User: Here are a bacterial lactoylglutathione lyase-like lyase and a nanobody designed against it.

Target: MENPSTLLVVHNLIVSRYFYVDILGLNIVEEHEDSLKLKSGSHNVFMFQGTMEATNYEHGYNSNSSLVLTVSNLDEKINELKSKGVVFVHKSPNENRWGRYAAFKDPSGIVNELMEFSPNK

Starting nanobody: QVQLQESGGGLVQAGGSLRLSCTYSGQTSGIFMMGWFRQAPGKERETVATIWLYGDITQYADAVKGRFTISRDNAKDTVYLEMNSLKPEDTAVYYCASFGRDSSGRYDANWGQGTQVTVSS

Computed backbone of the complex, before any changes:
Amino acid sequence: MENPSTLLVVHNLIVSRYFYVDILGLNIVEEHEDSLKLKSGSHNVFMFQGTMEATNYEHGYNSNSSLVLTVSNLDEKINELKSKGVVFVHKSPNENRWGRYAAFKDPSGIVNELMEFSPNK
Amino acid sequence: QVQLQESGGGLVQAGGSLRLSCTYSGQTSGIFMMGWFRQAPGKERETVATIWLYGDITQYADAVKGRFTISRDNAKDTVYLEMNSLKPEDTAVYYCASFGRDSSGRYDANWGQGTQVTVSS
Repeated sequence: MENPSTLLVVHNLIVSRYFYVDILGLNIVEEHEDSLKLKSGSHNVFMFQGTMEATNYEHGYNSNSSLVLTVSNLDEKINELKSKGVVFVHKSPNENRWGRYAAFKDPSGIVNELMEFSPNK
Repeated sequence: QVQLQESGGGLVQAGGSLRLSCTYSGQTSGIFMMGWFRQAPGKERETVATIWLYGDITQYADAVKGRFTISRDNAKDTVYLEMNSLKPEDTAVYYCASFGRDSSGRYDANWGQGTQVTVSS
């Protein structure tokens, strides 16, 4: 089992394309009427449009998995994305043993993260 | 180029209501999202609410959810922020912004000059 991918079921494929491509900067690999394949570095992200019920994401209720996007400077990226209208979950970044991170919402309510990994172990 | 004009700010007592308006004009065909942002003295600018022009998908910061409503009137090229149950911590300069693509297909963000909202206790 190698090279895991992420699959997202989104509320609106057109809106999610603007968010992940134009705001977040992921690259389009394939674009279809009912689906989208994006790439973040070597990681594939697949998207399908779901029903309103299937895309009713509530933070802390339905999902324990997040897409974690690695960034070189967390504070700069947070400021950039805030200036582009991205809604962050917390007032300030959090920290764990692997680094600093910030959670944000996509247009479907899916919570994802930016992470700056610590250079020291 | 997109031009933005905010109005509706002012002084209001806690528990009161205000409605902000943002009229947009110019090269508006590329806009995919609009939003309201705020900045209190000594704090960083934060997202308050966003509205996607495809499907009218809205997102809110947790601090304003249930109290503020973002809406759009396509006939008037205007986005509104209805603010109810106002608190002193809502005191800030409120900015309207538009996010889209310019005529060359490049990402384009435009900001209004801001309108002061002051909530007295």

How does the nanobody sit?

Model: All structures and binding effects here are computed rather than measured. Numbering runs sequentially along each chain, not by an antibody scheme.

The nanobody's Phe32 in CDR1 and Trp52, Tyr54 and Ile57 in CDR2 cover a mostly helical stretch of the target, from His11 to Ile23. There, Arg101 in CDR3 forms a salt bridge with target Asp22. Binder Thr50, Phe99, Tyr107 and several framework residues meet a second patch, target Ser83 to Val86, where a helix runs into a loop.

User: For the first step, is Y54R affinity-enhancing, affinity-reducing or neutral?

Model: Affinity-reducing, by prediction. Tyr54 rests against target Ile14 and Tyr18, but the arginine variant has no reliable placement, so its contacts cannot explain the loss. The starting design remains the baseline.

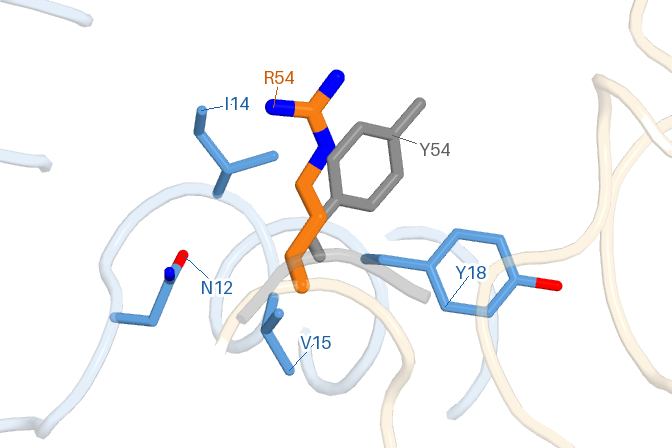
Y54R beside target Asn12, Ile14, Val15 and Tyr18, with the old side chain gray, the new one orange and target residues blue. Each close-up shows one of several predicted models, with close polar atoms joined by dashes; the text follows the consensus of the predictions, so the two can differ.

User: Does T50N make a stronger binder than the baseline, or a weaker one?

Model: A stronger one, as modelled. Thr50 in CDR2 simply touches target Gly85, whereas asparagine hydrogen-bonds to its backbone. Glycine leaves its backbone accessible to an amide, and this bond plausibly outweighs the packing lost between binder Trp52 and target Tyr18, and binder Ile57 and target His11. T50N joins the baseline.

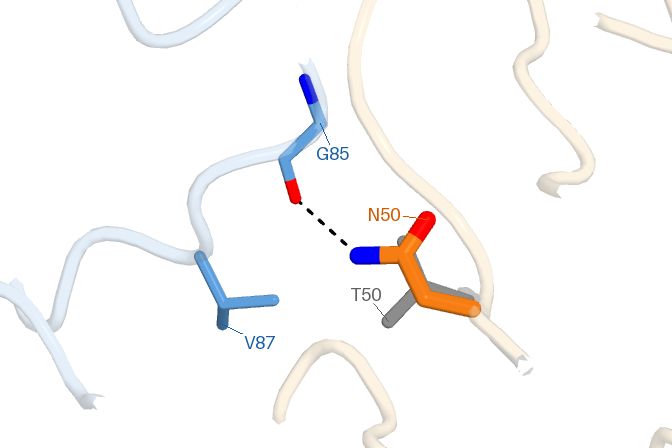
T50N beside target Gly85 and Val87.

User: Would the nanobody bind better or worse after Y54F/Y107D?

Model: Far worse, the prediction says, so neither is kept. Phe54 holds target Ile14 but loses Tyr18. Asp107 gives up tyrosine's packing against target Lys84 and only grazes Asp22, while binder Phe32 loses target Asp22 and Ile23. Putting a carboxylate near an acidic residue may hurt, but the two mutations' effects cannot be separated.

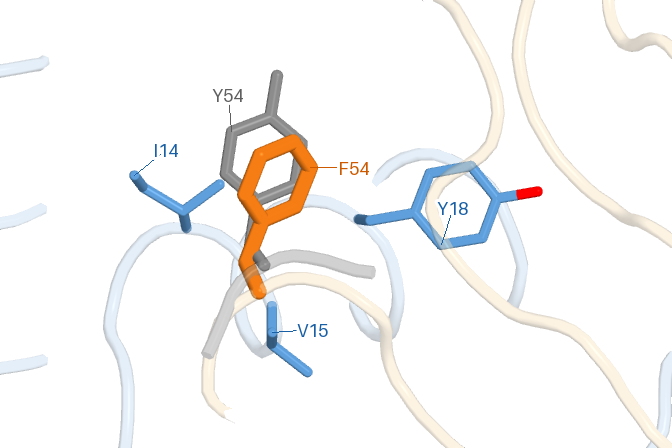
Y54F beside target Ile14, Val15 and Tyr18.

User: Does Y107F raise, lower or preserve binding?

Model: It raises predicted binding and is carried forward. Both rings lie against target Lys84, so the contacts do not explain the gain. Perhaps the hydroxyl costs something to bury and earns nothing in return.

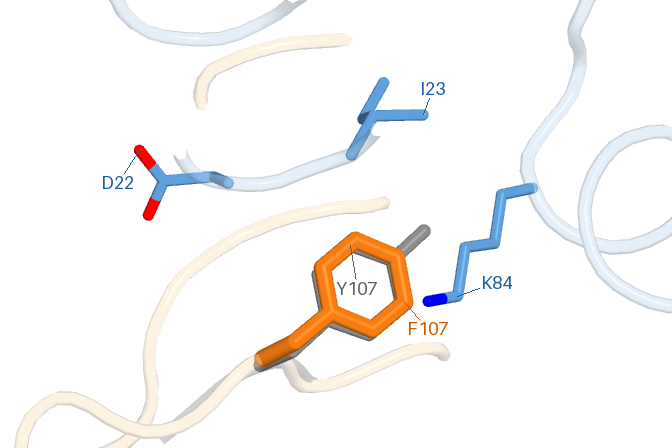
Y107F beside target Asp22, Ile23 and Lys84.

User: How's binding affected by Y54R on this baseline?

Model: It isn't, really, in the prediction, and Tyr54 stays. Arginine keeps contact with target Ile14, probably through its hydrocarbon stem, but loses Tyr18. The same mutation hurts the starting design, so its effect appears to depend on the surrounding interface.

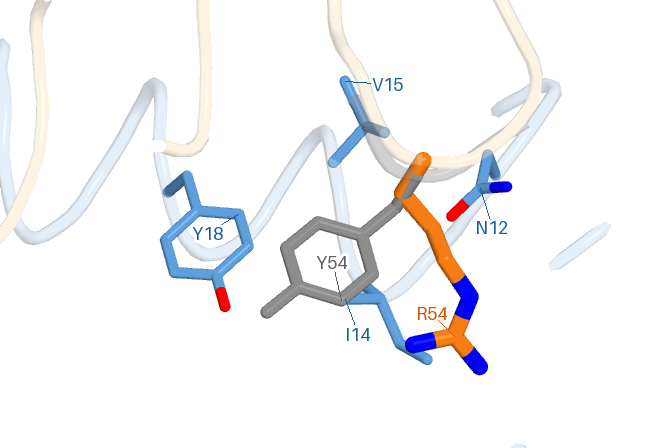
Y54R beside target Asn12, Ile14, Val15 and Tyr18.

User: Any binding benefit from M33Y?

Model: None. It's a predicted liability and is dropped. Met33 in CDR1 only brushes target Ile23, Lys84 and Gly85. Tyrosine presses against Tyr18, Ile23 and Lys84 and hydrogen-bonds to the Lys84 backbone. However, binder Phe32 loses target Asp22 and Ile23, and binder Trp52 also loses Ile23. The large ring may gain its contacts by displacing useful neighbours.

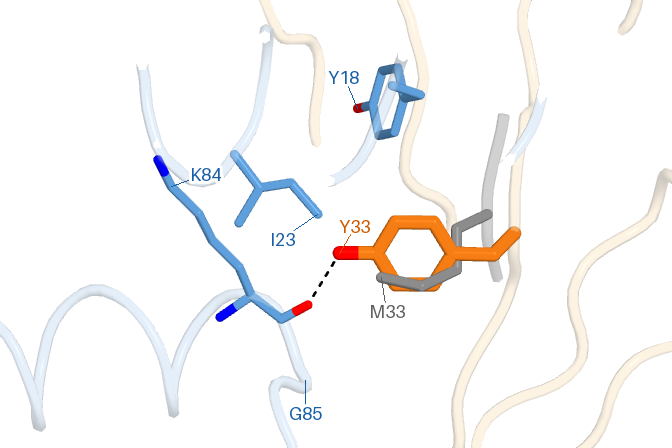
M33Y beside target Tyr18, Ile23, Lys84 and Gly85.

User: How would you classify F32L: affinity-enhancing, affinity-reducing or neutral?

Model: Affinity-reducing, as computed, so Phe32 stays. Its ring spans target Tyr18, Asp22 and Ile23, while leucine reaches only Tyr18. Binder Trp52 and Ile57 also lose contacts, though other residues gain some. Leucine is hydrophobic too, but seems to lack the breadth to cover this helix face.

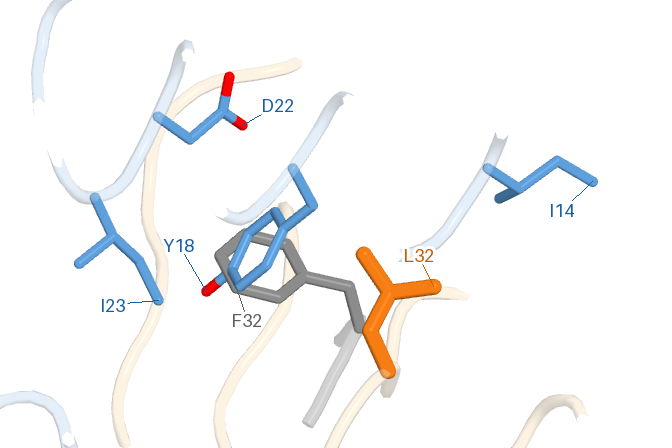
F32L beside target Ile14, Tyr18, Asp22 and Ile23.

User: Is the Y54L variant a stronger binder or a weaker one?

Model: Neither; it is expected to bind about equally, and the baseline stands. Leucine keeps target Ile14 and trades Tyr18 for Val15, while binder Ile57 loses target Asn12. One hydrophobic contact apparently substitutes for another, suggesting that position 54 needs no aromatic ring.

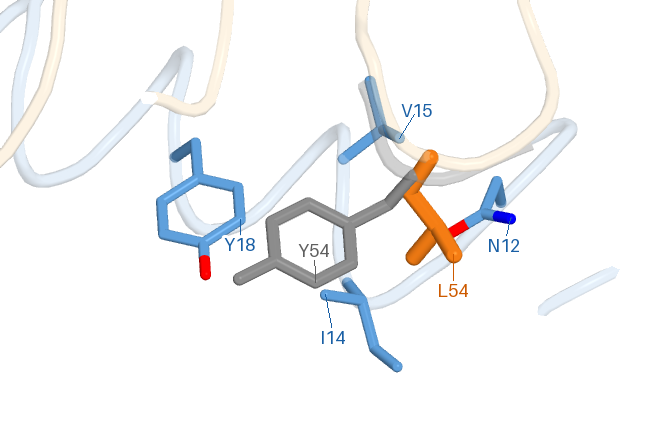
Y54L beside target Asn12, Ile14, Val15 and Tyr18.

User: Would binding be better or worse after F99L?

Model: Worse, according to the prediction, so Phe99 stays. Either side chain at this CDR3 position meets target Lys84, and binder Thr47 even gains a hydrogen bond to the backbone of target Lys82. The contacts leave the loss unexplained, though a flat ring may cover lysine's long stem better.

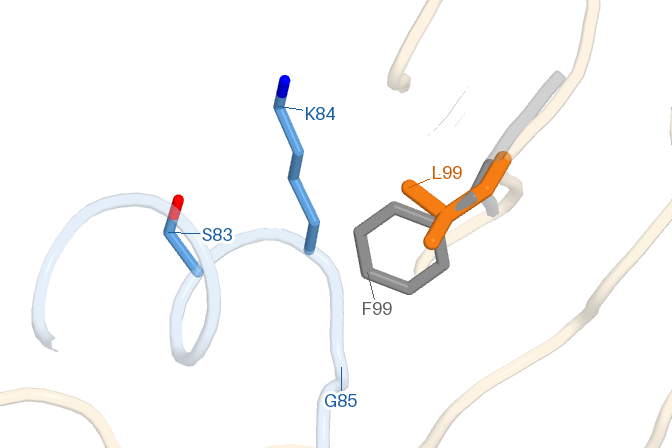
F99L beside target Ser83, Lys84 and Gly85.

User: Tell me whether W52M raises, lowers or preserves binding.

Model: It lowers modelled binding sharply and is discarded. Trp52 bridges target Val15, Tyr18, Phe19 and Ile23 on the helix and Pro107 in a loop. Methionine retains only Val15. A thin, flexible chain presumably cannot fill the hydrophobic space that the broad indole occupies.

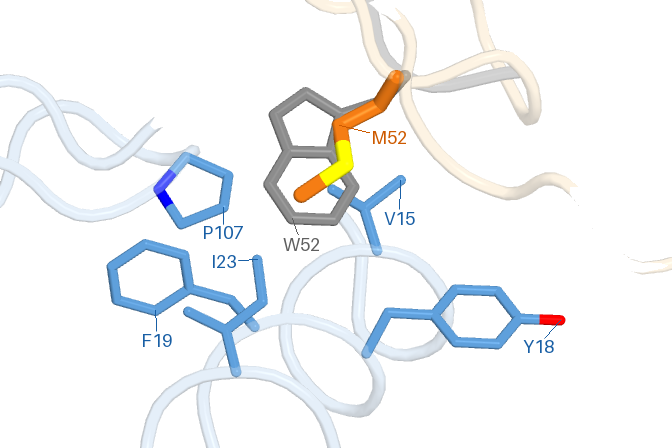
W52M beside target Val15, Tyr18, Phe19, Ile23 and Pro107.

User: How's binding affected by M33K/S104R?

Model: Positively, by prediction, and both enter the baseline. Lys33 replaces methionine's glancing contacts with a hydrogen bond to the backbone of target Lys84, and binder Thr47 gains one to the backbone of target Lys82. Position 104 in CDR3 makes no lasting target contact as serine or arginine. Tyr33 also bonds to Lys84, so lysine's advantage may be doing so without disturbing its neighbours. Still, neither mutation is tested alone, so the credit stays with the pair.

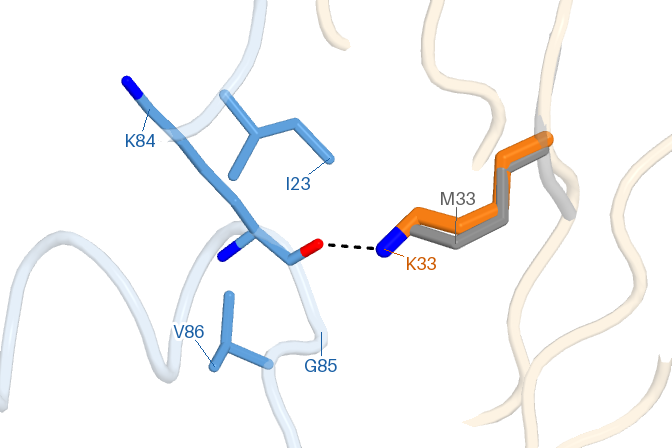
M33K beside target Ile23, Lys84, Gly85 and Val86.

User: Any binding benefit from I57V?

Model: No real benefit or harm is predicted, so the baseline is unchanged. The shorter valine keeps target Asn12 and Val15 but loses His11, which suggests that contact is dispensable. Elsewhere, the backbone of binder Tyr54 gains a hydrogen bond to Asn12, while binder Thr47 loses its bond to target Lys82.

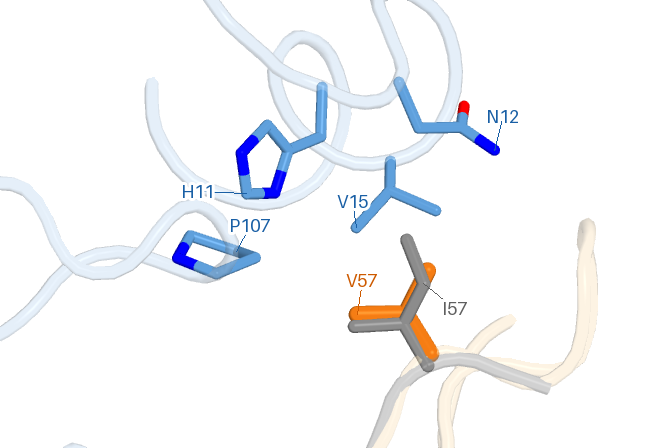
I57V beside target His11, Asn12, Val15 and Pro107.

User: Classify N50E/R101N as affinity-enhancing, affinity-reducing or neutral.

Model: Strongly affinity-reducing in the prediction, and neither is kept. In the baseline, Asn50 bonds to the backbone of target Gly85. Arg101 lies against target Tyr18 and pairs with Asp22, despite the like charge of nearby Arg17. The variant cannot be placed with confidence. Glutamate's charged side chain cannot donate a hydrogen bond and asparagine cannot form a salt bridge, so either mutation could be responsible.

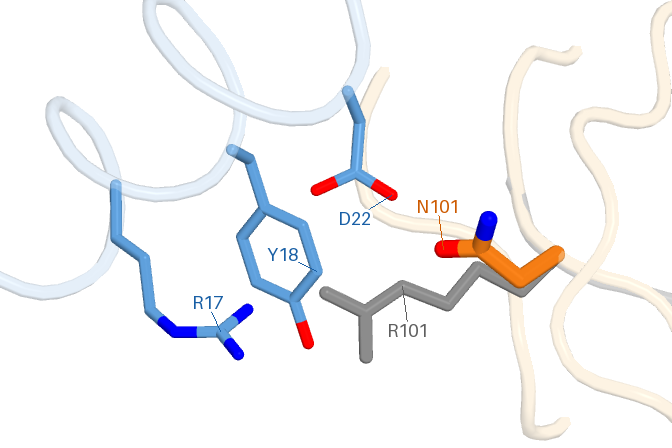
R101N beside target Arg17, Tyr18 and Asp22, with the variant laid onto the earlier design's pose.

User: Which describes Y54P/I57V, a stronger binder or a weaker one?

Model: A stronger one, as computed, and both are carried forward. Pro54 keeps tyrosine's contacts with target Ile14 and Tyr18 and adds Val15. Val57 again holds target Asn12 and Val15 without His11. Since I57V alone is about neutral on the same baseline, proline probably drives the gain, possibly in cooperation with valine. Its compact ring may fit the helix closely while stiffening CDR2.

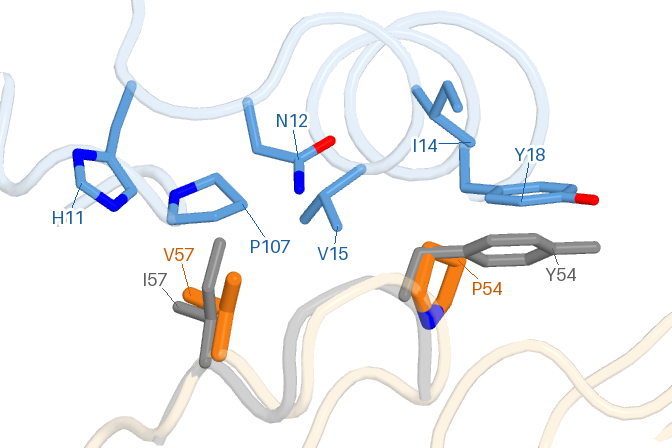
Y54P/I57V beside target His11, Asn12, Ile14, Val15, Tyr18 and Pro107.

User: Would it bind better or worse after N50S/F99V?

Model: Much worse, by prediction, so the baseline holds. Asn50 bonds to the backbone of target Gly85 and Phe99 covers target Lys84, but the variant has no dependable pose for comparison. Both replacements are shorter and may fail to reach this patch, though their shares of the loss are unknown.

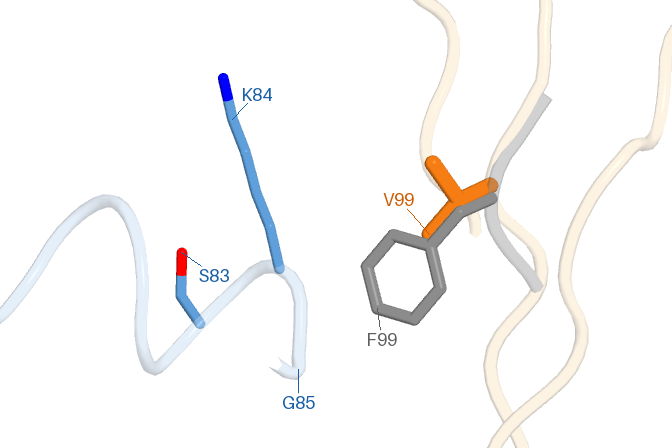
F99V beside target Ser83, Lys84 and Gly85.

User: Does P54F/Q59S raise, lower or preserve binding?

Model: It lowers expected binding greatly, and neither is kept. Phe54 touches target Ile14 and Tyr18 and bonds through its backbone to Asn12, but loses Val15. Gln59 in CDR2 hydrogen-bonds to the backbone of target Asp106 and rests on Pro107, whereas serine merely skims target Val87. Losing glutamine's reach, proline's fit or both could explain the drop, despite added packing by binder Asn50 and Val57.

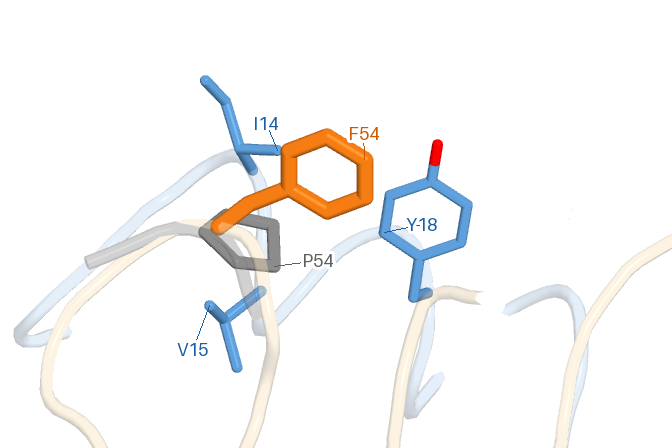
P54F beside target Ile14, Val15 and Tyr18.

User: Which design is best overall?

Model: The one carrying M33K/T50N/Y54P/I57V/S104R/Y107F. It is predicted to bind far better than the start, and its interface is modelled with confidence.

Final nanobody: QVQLQESGGGLVQAGGSLRLSCTYSGQTSGIFKMGWFRQAPGKERETVANIWLPGDVTQYADAVKGRFTISRDNAKDTVYLEMNSLKPEDTAVYYCASFGRDSRGRFDANWGQGTQVTVSS

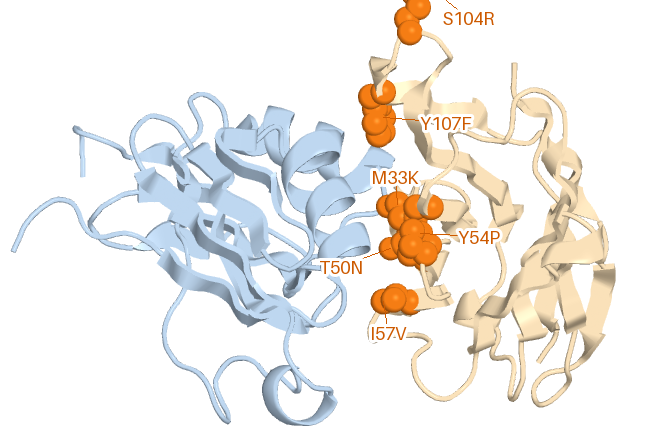
The whole final complex, with the target pale blue, the binder pale orange and side chains that differ from the start as orange spheres.

User: What does this target want from a binder?

Model: The predictions favor hydrophobic cover over the target helix from Ile14 to Ile23. On the binder, that means broad aromatics at Trp52 and Phe32, a compact proline at the more tolerant position 54, and valine or isoleucine at 57. Binder Arg101 adds a salt bridge to target Asp22.

Around target Lys84 and Gly85, they favor phenylalanines at binder positions 99 and 107, along with side chains that hydrogen-bond to the target backbone: Asn50 and probably Lys33. Binder Gln59 does the same at target Asp106. The evidence for Lys33, Gln59 and Arg101 comes only from paired mutations.

They disfavor shrinking the aromatics at binder positions 32, 52 and 99, or crowding position 33 with a ring. Less certainly, they argue against acidic residues at 50 or 107 and short side chains that give up the polar links at 50, 59 and 101.